The target was a type II toxin-antitoxin system VapC family toxin from Streptosporangiaceae.

Target sequence: MDAGAVVQALVGEDADEIIDELSAVDWMSAPFLLDYEVHNVLRKMVFRCDIGADVAQEALDVYRELRISRHAVTSDMSCRIWTLRSNFSAYDASYVVLAETLDVPMVTTDKRLADAVRKHTGVGITDFGPAA

Starting binder sequence: GWEEIKAAIERVIEVARATGRLSADLFRELLRILNRFLASPDATPEEREEAEDLIRRLMKLWRRSLRSR

In silico complex, binder last:
Amino acid sequence: MDAGAVVQALVGEDADEIIDELSAVDWMSAPFLLDYEVHNVLRKMVFRCDIGADVAQEALDVYRELRISRHAVTSDMSCRIWTLRSNFSAYDASYVVLAETLDVPMVTTDKRLADAVRKHTGVGITDFGPAA
Amino acid sequence: GWEEIKAAIERVIEVARATGRLSADLFRELLRILNRFLASPDATPEEREEAEDLIRRLMKLWRRSLRSR
Repeated sequence: MDAGAVVQALVGEDADEIIDELSAVDWMSAPFLLDYEVHNVLRKMVFRCDIGADVAQEALDVYRELRISRHAVTSDMSCRIWTLRSNFSAYDASYVVLAETLDVPMVTTDKRLADAVRKHTGVGITDFGPAA
Repeated sequence: GWEEIKAAIERVIEVARATGRLSADLFRELLRILNRFLASPDATPEEREEAEDLIRRLMKLWRRSLRSR
């Protein structure tokens, strides 16, 4: 689960399908990077006036109660991230490689990331990009 | 036991659905209860799925309440 999907589930529009599609295992596994990215996404939304600061604070308070297993980068994962460097940023690859390692599908709201994952990896993907 | 906890949470969901409101404080407290149960070795696989379903339903209600403000 990447930070965009988490933030969409917390404060985004049309997130019921994201919430429905997540199992406790898939929903609850992420790299340690997730915490920093969630804070940064919410920070940007507040600065852009997409949400109020009070809404962002409530989202963070709820986020802290979510049961998320955080995973450190292993040597094997690090090698795999580097192998994928031509097609993914290291940040995106950290999520993709964790899903690959755990043999679980990845959930994202980023259609370009979803397309790249389908094209370059065997990771199953469910993408919830902006709905029409 | 779990059945009493589940029944209480389902009543909260019923009220929240009818009123369109679920406070962050109440949702966080229910999350703590459900996560404590999910961490317990006593939970059966069926009970774990029930708890996860309650979390998903509460989250949908909380975020709808949040967006309405």

All the structures and binding outcomes described here came from computation, and none was measured.

The first mutant, R63L in the binder's third helix, ranked far worse than its parent, the starting design. R63 had hydrogen-bonded to the backbone of target Q8, A9 and G12 and rested against A15, where a target helix runs into a loop. The mutant could not be placed reliably on the target, probably because a leucine side chain has no way to make those bonds.

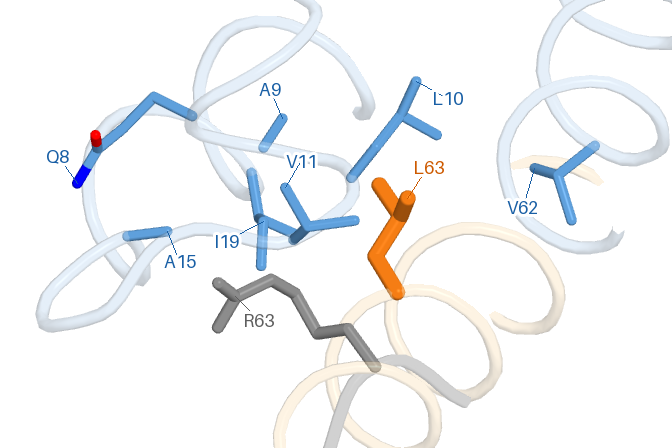
R63L, with the old side chain in gray, the new one in orange and target residues, including Q8, A9 and A15, in blue. Throughout, dashed lines are the polar contacts of just the one model drawn; a bond that most other predictions lack is treated as absent in the text.

L31K, in the binder's second helix, brought a large predicted loss. L31 had lain against target E65, and with lysine the binding mode became uncertain. Although a positive charge beside a glutamate looks attractive, this spot seemed to need leucine's nonpolar bulk, perhaps because the neighboring binder R32 already paired with E65.

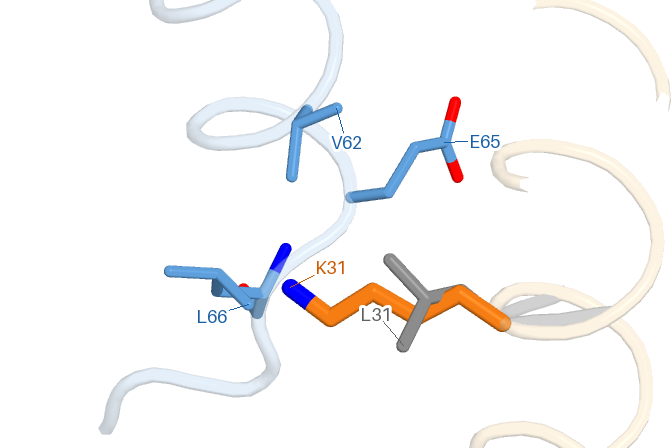
L31K laid onto the parent's pose, near target V62, E65 and L66.

With R56Y in the third helix, the binder ranked worse. The arginine had touched target I19 and D20 and hydrogen-bonded to the backbone of L22. Tyrosine contacted I19 and S23 but lacked that bond, and binder E52 ended up near the like-charged target D26. Both changes may have contributed.

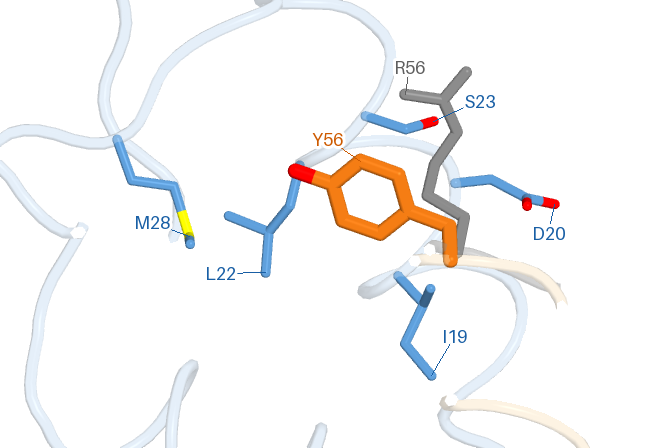
R56Y beside target I19, D20, L22 and S23.

R64H, also in the third helix, left the ranking essentially unchanged. The salt bridge from R64 to target D16 disappeared, and histidine found no lasting contact to replace it, which suggested that this charge pair added little. The mutation was not kept.

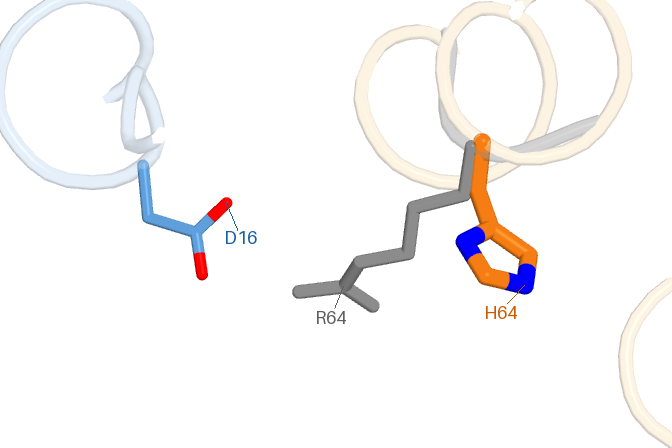
R64H with target D16.

A predicted loss followed N35Q in the second helix. N35 had hydrogen-bonded to the backbone of target E65 and leaned on target R67. Glutamine kept both contacts and also bonded to the R67 backbone. Elsewhere, binder R56 gained a salt bridge to target D20 but left I19, and binder M59 left target A9 and L10. The longer side chain may have shifted the binder enough to loosen its third helix.

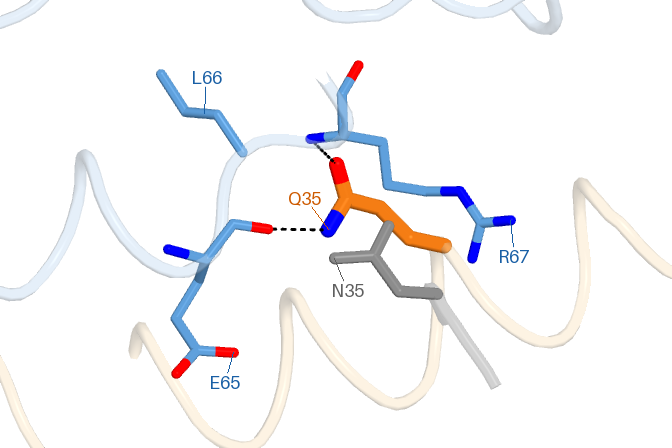
N35Q alongside target E65, L66 and R67.

The third-helix mutant W62L ranked far worse. Tryptophan had spanned target L10, E58, A59 and V62, whereas leucine reached only V62. Contacts shifted around the interface, with new hydrogen bonds appearing and the one from binder N35 to the target E65 backbone breaking. The broad ring was probably needed to fill the space between the target helices bearing L10 and V62.

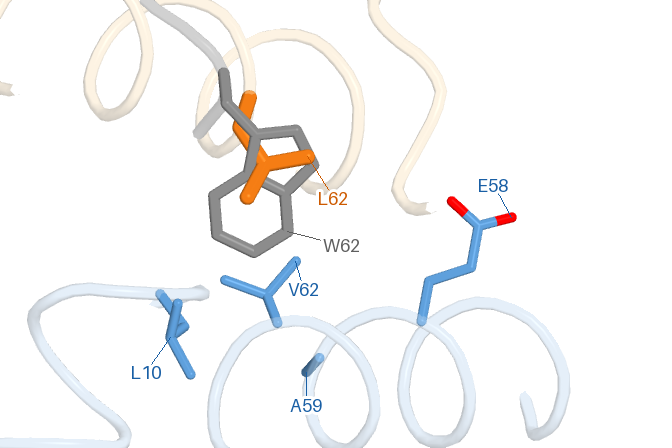
W62L among target L10, E58, A59 and V62.

L38Y, in the second helix, gave a predicted loss. Leucine and tyrosine both sat against target R67, so the larger ring gained no new partner, and the contacts did not explain the drop.

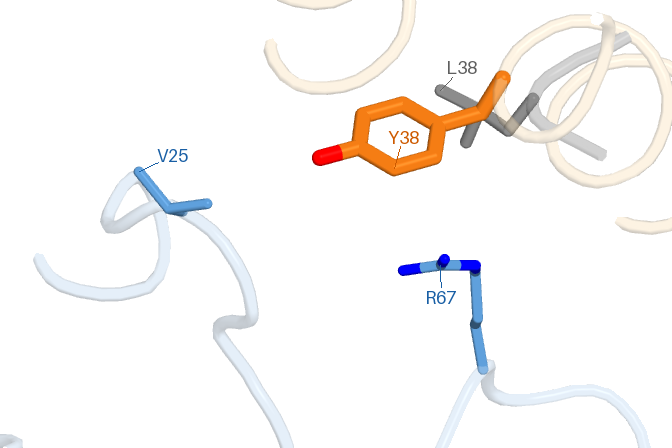
L38Y with target V25 and R67.

Back at position 63, R63I ranked far below the parent. No dependable pose emerged to replace the one in which arginine bonded to the backbone of target Q8, A9 and G12. Like leucine, isoleucine would presumably leave those polar groups without a partner.

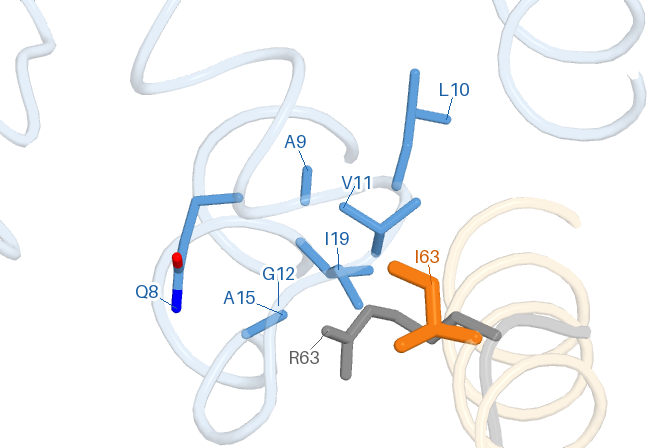
R63I near target Q8, A9, G12 and A15.

The binder ranked worse with R28F in its second helix. R28 had lain along target D61, V62 and E65, and phenylalanine traded E65 for E58. Binder A24 meanwhile lost its hold on target E58, and binder M59 came away from target A9 and L10. The rigid ring may have fitted this surface poorly and displaced the binder.

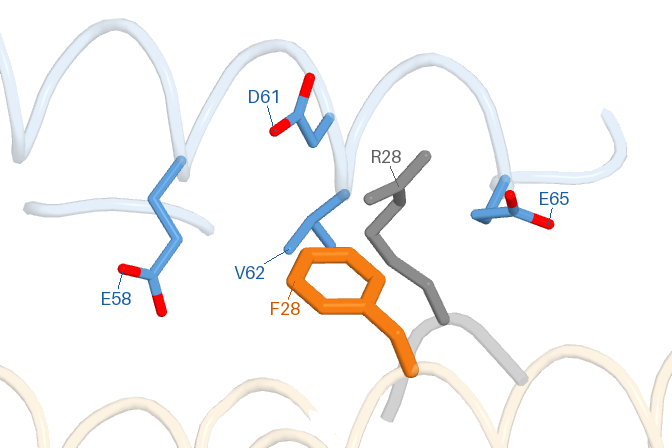
R28F against target E58, D61, V62 and E65.

L66V, near the end of the third helix, made no appreciable difference to the ranking and was set aside. Leucine had touched target V55 and E58, while the shorter valine kept only V55. Binder R63 also lost its bond to the target Q8 backbone. Neither missing contact appeared essential.

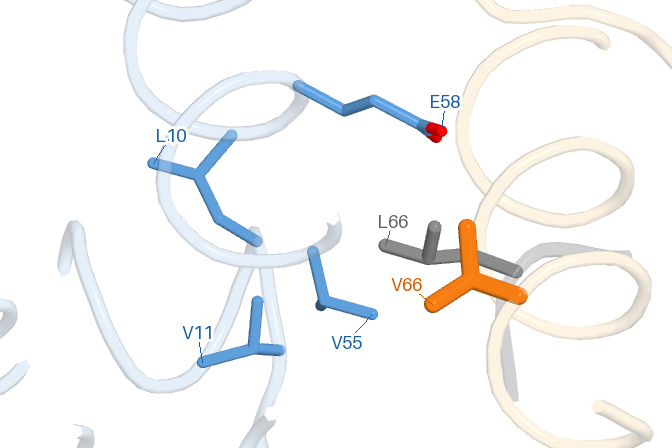
L66V with target L10, V11, V55 and E58.

For R63Y, the predicted loss was large. The binder again had no trustworthy placement on the target. Tyrosine does carry a hydroxyl, but at the tip of a bulky, stiff ring it probably could not reproduce arginine's bonds to the backbone of target Q8, A9 and G12.

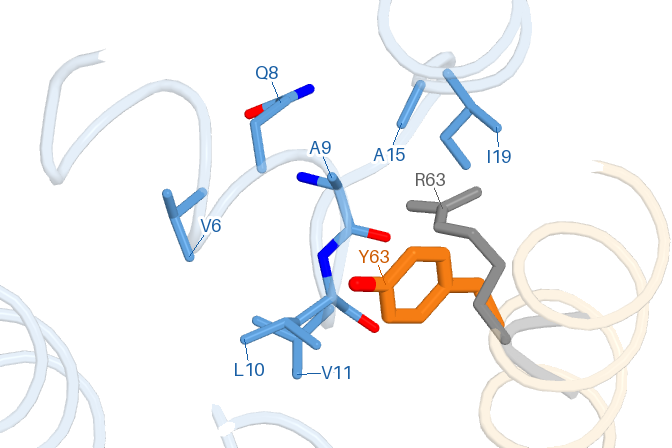
R63Y laid onto the parent's pose, near target Q8, A9, L10 and A15.

N35E ranked far worse. The pose in which N35 bonded to the target E65 backbone gave way to an uncertain one. Glutamate cannot donate a hydrogen bond to a backbone carbonyl, and it would bring a negative charge toward E65. Together with N35Q, this suggested that both the amide and its short reach mattered.

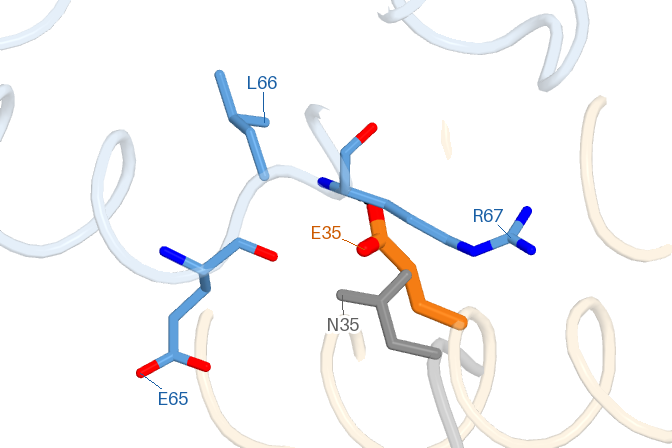
N35E next to target E65, L66 and R67.

The third-helix mutation R67K ranked about level with the parent and was not adopted. The binder's arginine had only grazed target V11 and G12, whereas lysine hydrogen-bonded to the G12 backbone and formed a salt bridge with E13. These additions may have been offset, since binder R63 lost its bond to target Q8, binder L66 left target E58, and binder R48 approached the like-charged target R67.

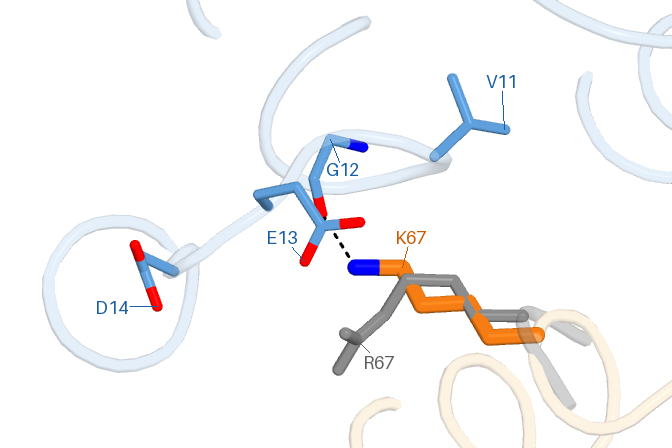
R67K by target V11, G12, E13 and D14.

E52K, in the third helix, produced a predicted gain. Glutamate had simply rested on target A24. Lysine touched target S23, hydrogen-bonded to the A24 backbone and made a salt bridge with D26, which binder R48 now paired with too. Binder R56 moved from target I19 to S23, and binder R64 let go of target D16. Reversing the charge near D26 likely turned repulsion into attraction. This mutant became the parent.

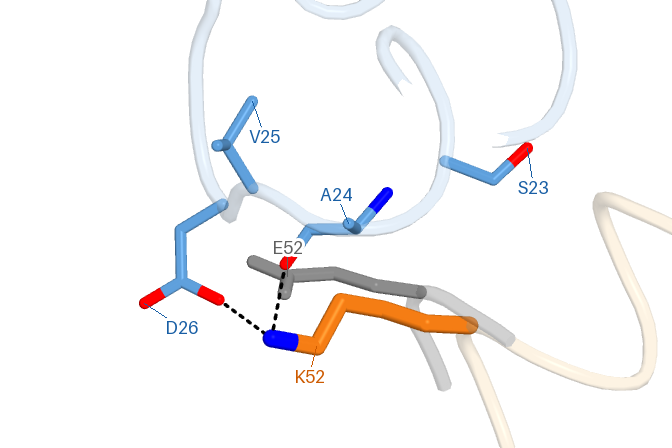
E52K with target S23, A24, V25 and D26.

On that background, R63V ranked worse. In the new parent, R63 bonded to the backbone of target A9, L10 and G12 and touched L10 and I19. Valine made only nonpolar contacts, with L10 and A15. Binder M59 lost target A9 and L10, though binder W62 swapped its packing against L10 for a backbone hydrogen bond, and binder R64 and L66 picked up target D16 and V11. The missing bonds at position 63 were again a likely cost. The milder drop could have reflected either valine's small size or the different parent.

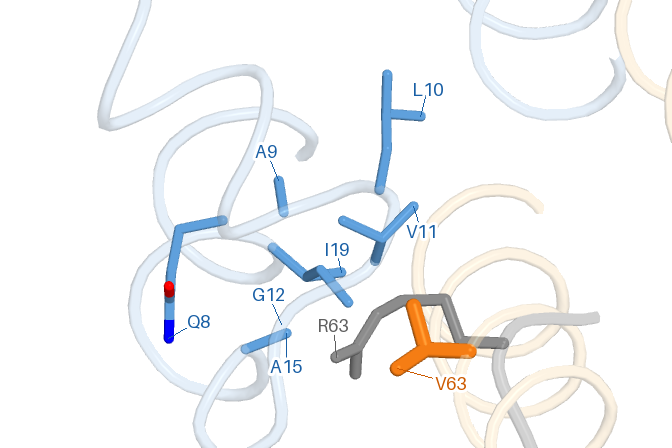
R63V near target A9, L10, G12 and A15.

R28I ranked better than the E52K parent. Isoleucine touched the same target residues as arginine, D61, V62 and E65, so the contacts alone did not account for the result. Arginine had formed no salt bridge there, and a compact aliphatic side chain may have suited V62 and the carbon portions of its acidic neighbors without the disruption seen with phenylalanine. The parent now carried E52K and R28I.

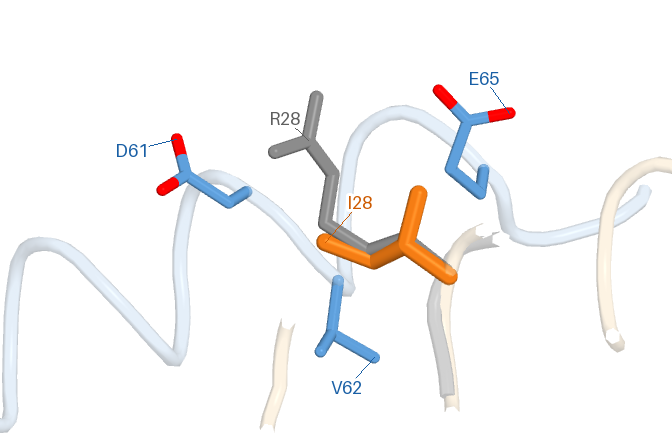
R28I against target D61, V62 and E65.

The adjacent mutation F27Y led to a predicted loss. Both rings contacted target V62, leaving no clear explanation in the contacts. The added hydroxyl found no hydrogen-bond partner on the target and may have been costly to bury.

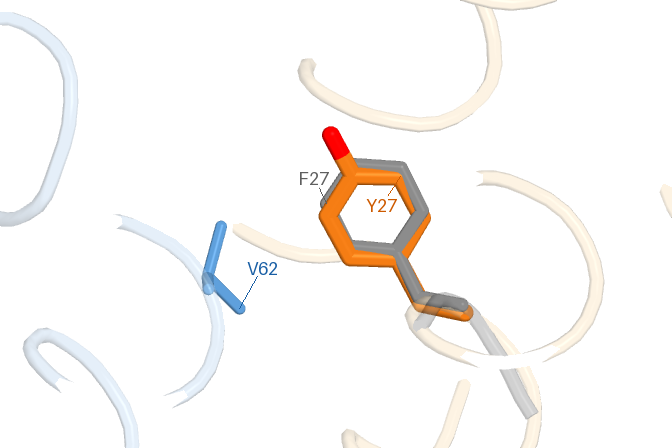
F27Y with target V62.

With R63N came a predicted gain. Asparagine preserved arginine's hydrogen bonds to the backbone of target A9, L10 and G12, while giving up the packing against L10 and I19. Binder R64 regained its salt bridge with target D16, binder L66 moved from target E58 to V11, and binder R67 lost a salt bridge with target E13. Among the variants at position 63, only arginine and asparagine were seen to make those backbone bonds, suggesting that well-placed donors mattered more than charge. The shorter side chain may also have had less flexibility to lose on binding. The mutation was kept.

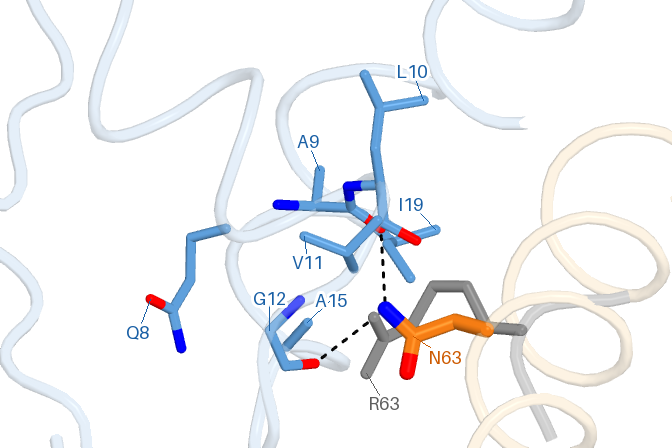
R63N near target A9, L10, V11 and G12.

The best design overall combined R28I, E52K and R63N. It ranked far better than the starting design, and its interface was predicted with confidence.

Final binder sequence: GWEEIKAAIERVIEVARATGRLSADLFIELLRILNRFLASPDATPEEREEAKDLIRRLMKLWNRSLRSR

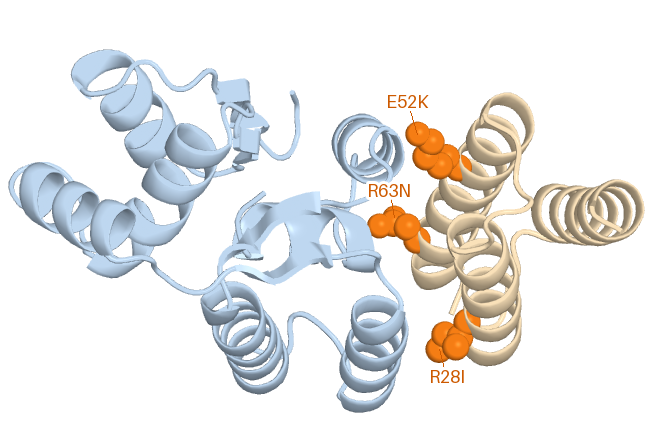
The final complex, with the target in pale blue, the binder in pale orange and the side chains that differ from the start as orange spheres.

For this target, the predictions favored an interface built around binder positions 62 and 63 on the third helix and 31 and 35 on the second. Position 62 did best with tryptophan's large ring spanning target L10, A59 and V62. Position 63 called for hydrogen-bond donors able to reach the backbone of target A9, L10 and G12, with asparagine preferred to arginine. At 35, the short amide of asparagine suited the target E65 backbone. Nonpolar side chains of fitting size were favored along target D61 to R67: phenylalanine at 27, isoleucine at 28 and leucine at 31 and 38. Positive charge was favored toward the acidic stretch from target D20 to D26, through lysine at 52 and arginine at 56. Binder positions 64, 66 and 67 tolerated the substitutions tried.

The predictions argued against hydrophobic or aromatic side chains at 63, a leucine in place of the ring at 62, lysine at 31, a longer or acidic side chain at 35, and negative charge near target D26. They also disfavored phenylalanine at 28 and tyrosine at 27, 38 or 56. An extra hydrogen bond or salt bridge did not by itself ensure a predicted gain, as N35Q and R67K showed when contacts elsewhere were lost.